# Antibody Fv mutants against a nuclear transport factor 2 family protein

The target was a nuclear transport factor 2 family protein from Actinomycetes.

Target sequence: MPAHGGFAPAPEDVEEVLAWFARYDALAVARDIEAMADQAMFPVNEVTDGQAETCDRERFVAQMTQELGGAGDIAMESARTPHFINENLVFVVTDATITAAGHSQQVRYGDLLVRCGGEWKFQTMVQGGWGES

Starting Fv, numbered sequentially along each chain: VH: QVQLVQSGAEVKKPGASVKVSCKASGYNFVGYDINWMRQAPGQGLEWMGWINIYLVYPKYADKFQGRVTFTLDTSISTAYMELSRLRSDDTAVYYCARSRNFSYTLDYWGQGTLVTVSS VL: DVVMTQSPLSLPVTLGQPASISCRSSQSVLDSSGYNWLHWYLQKPGQSPQLLIYKASNRFSGVPDRFSGSGSGTDFTLKISRVEAEDVGVYYCMQSLELPYTFGQGTKLEIK

Computed backbone of the complex, before any changes:
Amino acid sequence: MPAHGGFAPAPEDVEEVLAWFARYDALAVARDIEAMADQAMFPVNEVTDGQAETCDRERFVAQMTQELGGAGDIAMESARTPHFINENLVFVVTDATITAAGHSQQVRYGDLLVRCGGEWKFQTMVQGGWGES
Amino acid sequence: QVQLVQSGAEVKKPGASVKVSCKASGYNFVGYDINWMRQAPGQGLEWMGWINIYLVYPKYADKFQGRVTFTLDTSISTAYMELSRLRSDDTAVYYCARSRNFSYTLDYWGQGTLVTVSS
Amino acid sequence: DVVMTQSPLSLPVTLGQPASISCRSSQSVLDSSGYNWLHWYLQKPGQSPQLLIYKASNRFSGVPDRFSGSGSGTDFTLKISRVEAEDVGVYYCMQSLELPYTFGQGTKLEIK
């Protein structure tokens, strides 16, 4: 096929994005909400079924505290598929299994990461209803 | 069509417990939280708490902490509220309602369950 | 707890006339992102509450455009431009910015 110009990620580019998520997941498991917020470029877009809103840091911290603060032990296994738009923009689809309180749930969500000052920050969270199928 | 169908009315004596069910249909049950409210006869609405269906953890209003338990059976898309050590002032209609991620709005409600506590 | 105060508590209205219900919160329900976490519900006689307006001014699906919400921070208003018989019931405001979520006392709308 004729080649069209564009960014083709190297294995190192993919590995960098996956390592970013591994660090972010560790912050979530530790419930270090402020450190999680440091990984975002605010305002963050929150997109769900039929709605889109923006979220500043203060609201993000409040939401994550509410979502994570009452949970017991959580186990999460994730498979992530990066889709680079260019060297500074990547959309990542996550397929995860979350185990909590003897229940195991499968979830799929997306994140847009933006390179900001040489570092990846997420800027858009895309979540449908929890638990596909 | 989103639907929340609650169990039938109950009559209980003081000191007993009651367990109200809330069966969901018409949407992905694990994608939304279930909230519980009550309304005493002739009175307004009072939020009792919610349960995060996905992470399976409850949050209780302080007033009910220690007396109320929220549980789930995800295999039948059903949430439960159990209130223990019932008193006469627990007589009320109890409602379940779902809320969406990010909006924290109670968009669809069950039909209500009357619990009467009398000696 | 955030106290939600409604006025009036009783609202007799002539069919076809406008109605207005006020809700005041003891502290701001406006978040730092610019959203007001204030919602309006109608409980018709013998029924469970139904959502009318969410986040101060957004009509929920299927709600007639004669219902509108306005306000910000601590003071909110629900308006009905032309009251119809099916609008009878008790109207509640609710805040969901702070736990516990709290409701106003209710405003009973009746046709006189």
């Amino acid at each position: 096929m004729p080649a069209h110009g564009g960014f083709a990620p190297a294995p190192e580019d993919v590995e960098e994005v996956l390592a970013w998520f591994a660090r972010y997941d560790a912050l979530a498991v530790a419930r270090d909400i402020e450190a999680m917020a440091d990984q975002a470029m605010f305002p963050v877009n929150e997109v769900t079924d039929g709605q889109a809103e923006t979220c500043d840091r203060e609201r993000f911290v409040a939401q994550m505290t509410q979502e994570l603060g009452g949970a017991g032990d959580i186990a999460m296994e994730s498979a992530r598929t990066p889709h680079f738009i260019n060297e500074n923009l990547v959309f990542v689809v996550t397929d995860a299994t979350i185990t909590a309180a003897g229940h195991s749930q499968q979830v799929r969500y997306g994140d847009l990461l933006v390179r900001c000052g040489g570092e990846w920050k997420f800027q858009t969270m895309v979540q449908g209803g929890w638990g596909e199928s | 069509q989103v639907q929340l169908v609650q169990s039938g009315a109950e009559v209980k004596k003081p000191g007993a417990s009651v367990k109200v069910s809330c069966k969901a249909s018409g949407y992905n049950f694990v994608g939304y939280d279930i909230n519980w409210m009550r309304q005493a006869p002739g009175q307004g609405l009072e939020w009792m708490g919610w349960i995060n269906i996905y992470l399976v953890y409850p949050k209780y209003a302080d007033k009910f902490q220690g007396r109320v338990t929220f549980t789930l059976d995800t295999s039948i898309s059903t949430a439960y509220m159990e209130l223990s050590r019932l008193r006469s002032d627990d007589t009320a209609v109890y409602y379940c309602a779902r809320s969406r991620n990010f909006s924290y709005t109670l968009d669809y409600w069950g039909q209500g369950t009357l619990v009467t506590v009398s000696s | 707890d955030v106290v939600m105060t409604q006025s009036p508590l009783s609202l007799p209205v002539t069919l076809g006339q406008p109605a207005s219900i006020s809700c005041r919160s003891s502290q701001s329900v406006l978040d730092s992102s610019g959203y007001n976490w204030l919602h309006w519900y109608l409980q018709k006689p013998g029924q469970s509450p139904q959502l009318l307006i969410y986040k101060a001014s957004n009509r929920f699906s299927g709600v007639p455009d004669r219902f509108s919400g306005s306000g910000s921070g601590t003071d909110f208003t629900l308006k009905i431009s032309r009251v119809e018989a099916e609008d009878v019931g008790v109207y509640y405001c609710m805040q969901s910015l702070e736990l516990p979520y709290t409701f106003g006392q209710g405003t009973k709308l009746e046709i006189k």

All structures and binding changes below came from computational predictions, and none was measured.

## The heavy CDR3 loop

The first mutant carried heavy N101Y, and the bottom line was poorer predicted binding than the starting design, which remained the reference. Heavy N101 had only grazed target Q127, G128 and W130. The tyrosine could not be placed reliably, so a lack of room for its ring was only a possible explanation.

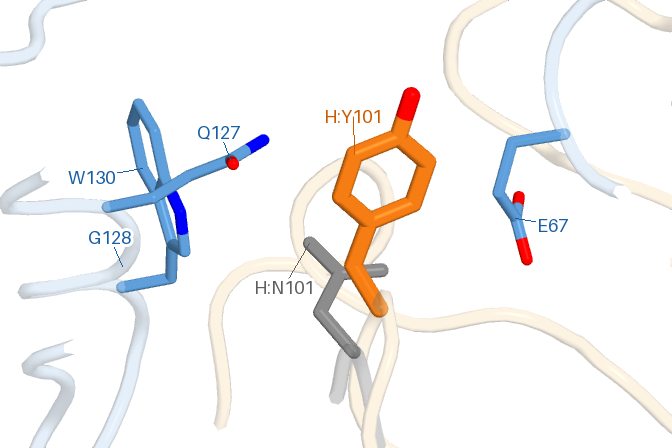
Heavy N101Y, with the old side chain gray, the new one orange and target E67, Q127, G128 and W130 blue. Each close-up shows one of several predicted models, with close polar atoms joined by dashes; the discussion ignores those that don't recur across predictions.

The binder bearing heavy Y104Q was predicted to engage the target less tightly than the reference and was set aside. Heavy Y104 had hydrogen-bonded to target E67. Glutamine can also donate a hydrogen bond but lacks tyrosine's reach and rigidity. Its modelled position was too uncertain to establish the cause.

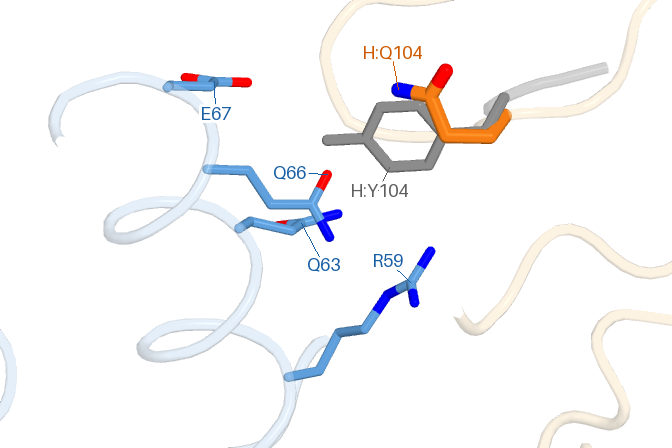
Heavy Y104Q with target R59, Q63, Q66 and E67.

Introducing heavy T105Y increased the computed affinity, and this mutant became the reference. The threonine had made no stable target contact, whereas the longer tyrosine reached target Q51 with a hydrogen bond. Elsewhere, heavy L55 gained packing against target A71, and heavy F102 shifted from target E46 and M125 to E67. The benefit may have come from the new bond, this repacking or both.

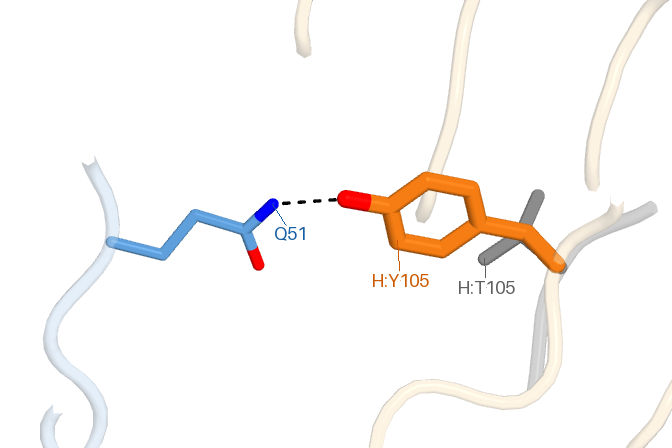
Heavy T105Y with target Q51.

## The heavy loops and light framework

Heavy G31E/Y54L/R100M was likely a large improvement in predicted binding, and all three mutations were carried into the new reference. In CDR1, heavy E31 packed against target G128, where glycine had made no lasting contact, although it also brought a negative charge near target D49. In CDR2, heavy L54 kept the tyrosine's packing against target I98 and V107, an aliphatic patch well suited to leucine, and added a hydrogen bond from its backbone to target Q105.

In CDR3, heavy M100 gave up the arginine's salt bridge, hydrogen bond and packing with target D49 and lay against target G129, W130 and G131. A flexible, nonpolar methionine plausibly suited this stretch of glycines and tryptophan. Heavy S103 also gained a hydrogen bond to the backbone of target W130, and heavy framework T74 met target H103 and Q105. No mutation was tested alone, so the credit belonged to the set.

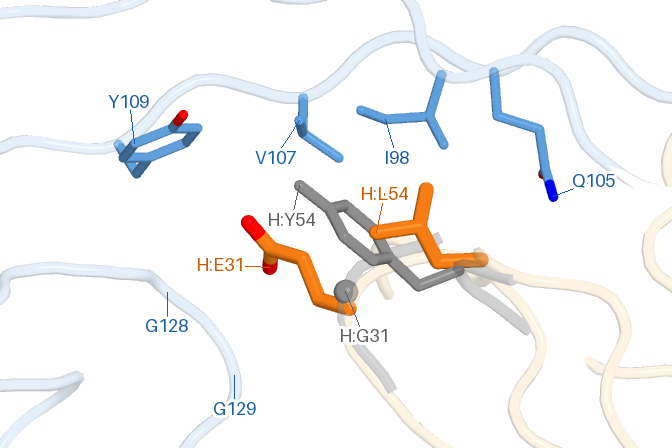
Heavy Y54L and G31E with target I98, Q105, V107, Y109, G128 and G129.

Binding-wise, the light F60K mutant was predicted to be essentially unchanged, and the reference stayed. The framework phenylalanine had rested against target E132. Lysine offered a complementary charge but formed no steady contact, suggesting that this packing contributed little.

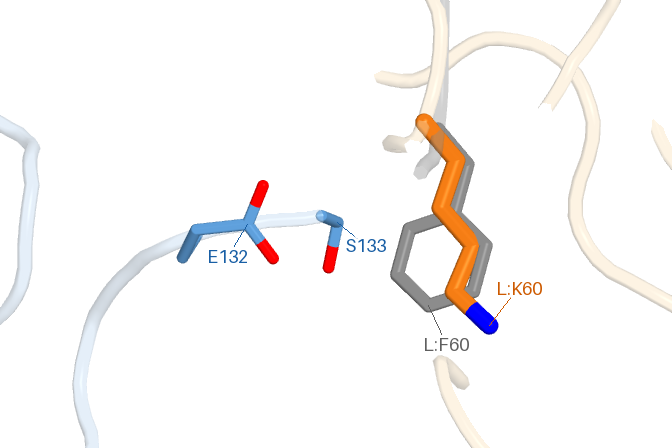
Light F60K with target E132 and S133.

The bottom line on heavy F102Y was little effect on predicted binding, and it was not kept. Both rings packed against target Q63, M64 and E67, and the hydrogen bond from the binder's backbone to target Q63 persisted. The tyrosine exchanged contact with target W130 for M125. Heavy M100 lost packing against target G129 and W130, while heavy E31 and Y32 gained hydrogen bonds to the target G129 backbone and D49, respectively. These shifts may have cancelled out.

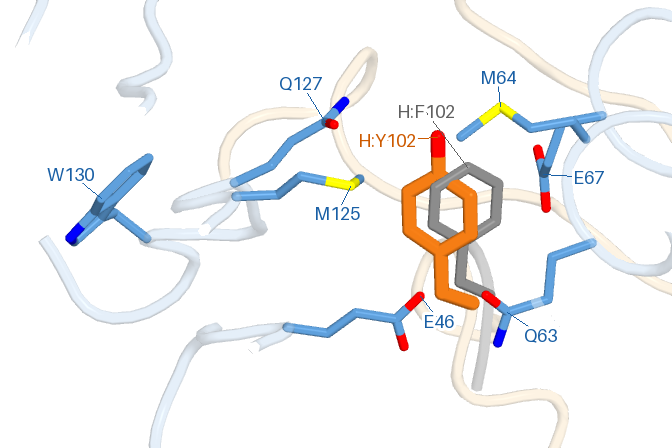
Heavy F102Y with target Q63, M64, E67, M125 and W130.

The binder bearing heavy D33K/N101G/L106F was modelled to engage the target about as tightly as the reference, which was retained. Heavy K33 turned a like-charge approach to target E67 into a salt bridge. Heavy G101 still only brushed the target, and heavy position 106 made no stable contact with either side chain. Losses elsewhere may have offset the better charge pairing, among them the heavy L54 backbone bond to target Q105 and heavy L55 packing against target L68.

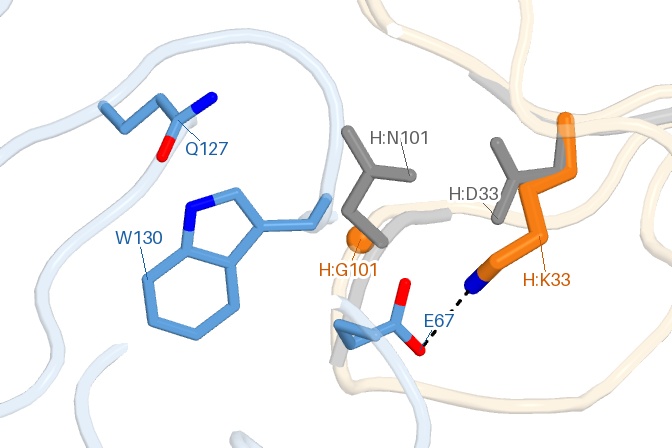
Heavy N101G and D33K with target E67, Q127 and W130.

Introducing heavy Y105F with light R59N/S61F left the computed affinity about the same, and the set was dropped. In this reference, heavy Y105 only skimmed target Q51, G131 and E132, which may explain why its hydroxyl seemed dispensable. Heavy F105 still grazed target Q51. Light N59 lost the arginine's faint contact with target E132, while light F61 packed against that glutamate in place of the serine's backbone hydrogen bond.

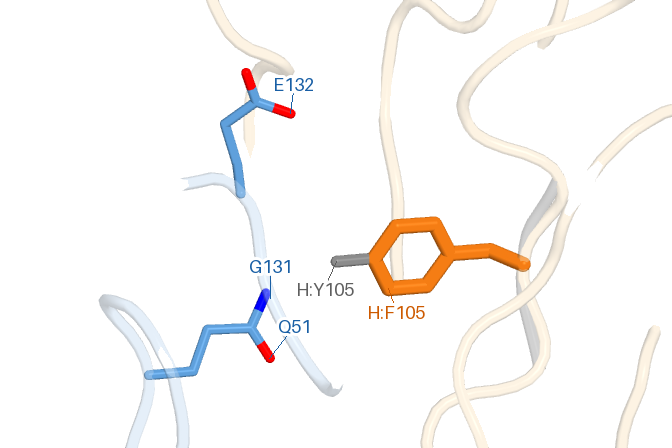
Heavy Y105F with target Q51, G131 and E132.

## Heavy CDR2 and neighbouring loops

Heavy Y32S/V56L with light L99S was likely a large setback for predicted binding, so the reference held. Heavy S32 lost the tyrosine's packing against target G129, and light S99 lost the leucine's slight touch on target Q66. Heavy L56 met target A101 and H103 as valine had. Heavy M100 also came away from target G129 and W130, and heavy T74 from target H103. Thinner packing around target G129 was a plausible cause, though the mutations were not separated.

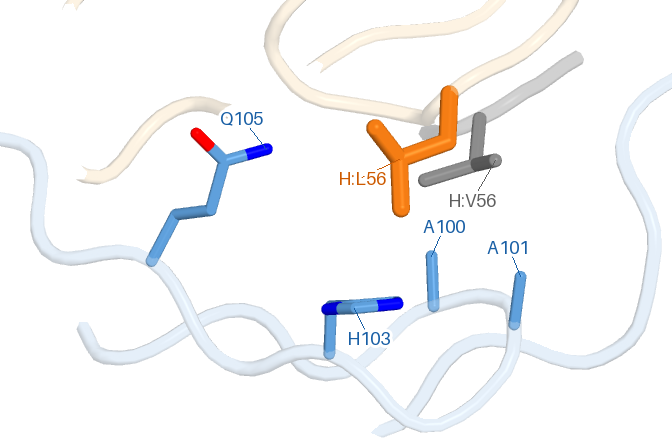
Heavy V56L with target A100, A101, H103 and Q105.

In predicted binding, the heavy I53A mutant was impaired, and it was discarded. The backbone of heavy I53 had hydrogen-bonded to target Q105, which alanine scarcely reached. Neighbouring heavy L54 also lost its backbone bond to that glutamine and packed against it instead. Since alanine has the same backbone groups, the isoleucine side chain probably held the loop in a shape that presented them to the target.

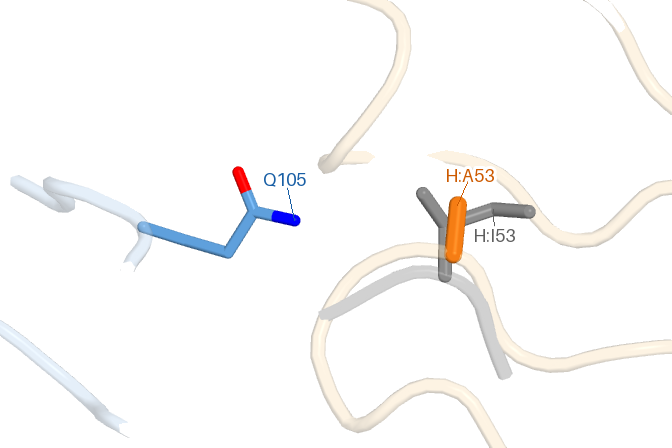
Heavy I53A with target Q105.

## The light loops and their heavy partners

For light Y54R, the bottom line was no clear change in predicted binding, and the reference stood. This CDR2 tyrosine had packed against target E132 and hydrogen-bonded to it. Arginine formed a salt bridge there and a hydrogen bond to target Q51. The cost of desolvating and ordering a long, charged side chain may have absorbed any gain.

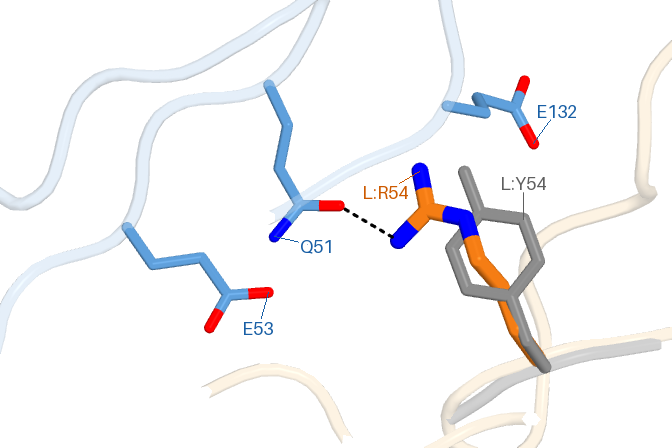
Light Y54R with target Q51, E53 and E132.

The binder bearing light Y54S was expected to hold the target about as tightly as the reference and was not adopted. The short serine lost the tyrosine's contacts with target E132 and made no stable replacement. Together with the arginine result, this suggested that light position 54 contributed little.

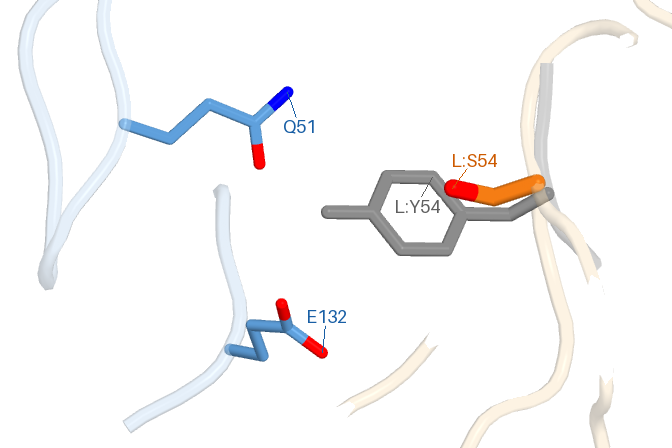
Light Y54S with target Q51 and E132.

Introducing heavy E31D/L54F with light Y35R sharply decreased the computed affinity, and the reference was kept. Heavy D31 still packed against target G128, without the like-charge approach to target D49. Heavy F54 kept its backbone bond to target Q105 and its contact with V107, but traded target I98 for Y109. In CDR1, light R35 replaced the tyrosine's packing against target E53 and hydrogen bond to the target T54 backbone with salt bridges to target E46 and E53, while approaching positively charged target R59. That repulsion, the lost tyrosine contacts or a poorer fit of the phenylalanine ring could each have contributed.

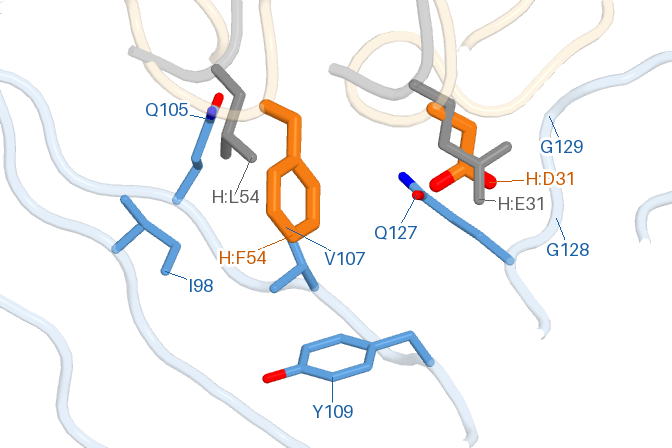
Heavy L54F and E31D with target I98, Q105, V107, Y109 and G128.

Heavy Y104R/Y105V with light Y101W was likely a wash for predicted binding and was not carried forward. Heavy Y104 had packed against target Q66 and E67 and hydrogen-bonded to the latter, whereas arginine merely grazed target Q66. Heavy V105 lost the tyrosine's marginal contacts, and light W101 lost a hydrogen bond to target Q66. Heavy Y57 moved its hydrogen bonding from the backbone of target G70 to those of Q66 and E67, but the contacts did not fully explain why the losses were tolerated.

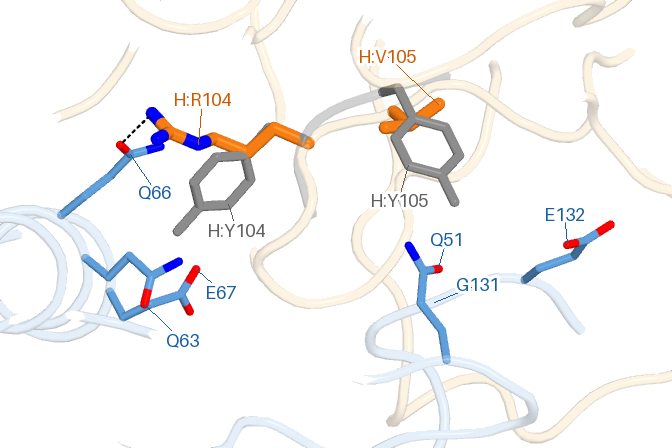
Heavy Y104R and Y105V with target Q51, Q63, Q66, E67, G131 and E132.

## The whole interface

The best design carried heavy G31E/Y54L/R100M/T105Y. It was predicted to bind far better than the start, with moderate confidence in its modelled interface.

Final Fv: VH: QVQLVQSGAEVKKPGASVKVSCKASGYNFVEYDINWMRQAPGQGLEWMGWINILLVYPKYADKFQGRVTFTLDTSISTAYMELSRLRSDDTAVYYCARSMNFSYYLDYWGQGTLVTVSS VL: DVVMTQSPLSLPVTLGQPASISCRSSQSVLDSSGYNWLHWYLQKPGQSPQLLIYKASNRFSGVPDRFSGSGSGTDFTLKISRVEAEDVGVYYCMQSLELPYTFGQGTKLEIK

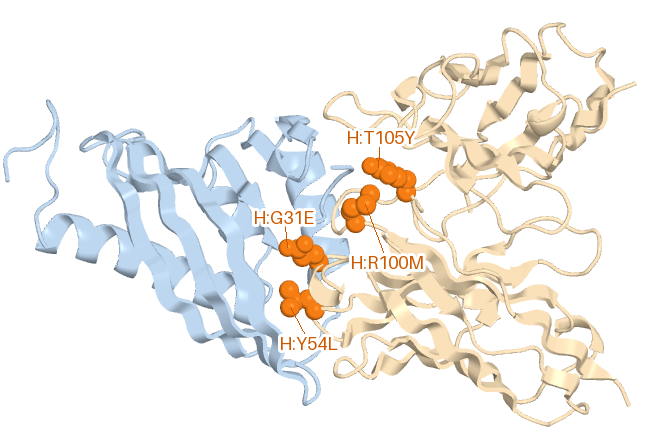
The final complex, with the target pale blue, the binder pale orange and the side chains that differ from the start as orange spheres.

The predictions favored heavy-chain packing against two target surfaces: leucine at heavy 54 against target I98 and V107, and heavy E31, Y32 and M100 along target G128 to G131. Support for these choices came from combined mutations. Single mutants favored isoleucine over alanine at heavy 53, probably to maintain backbone bonds to target Q105, tyrosine over glutamine at heavy 104, and tyrosine over threonine at heavy 105. Both tyrosines were nevertheless replaceable in one combination, and heavy 102 accepted either phenylalanine or tyrosine beside target Q63, M64 and E67.

The predictions disfavored tyrosine at heavy 101, as well as the sets that removed heavy Y32 or paired phenylalanine at heavy 54 with arginine at light 35. Light-chain positions facing target E132 were permissive, and no mutant that added a salt bridge at a mutated position improved predicted binding. Overall, the models favored well-fitted packing and preserved backbone hydrogen bonds over extra charge pairs.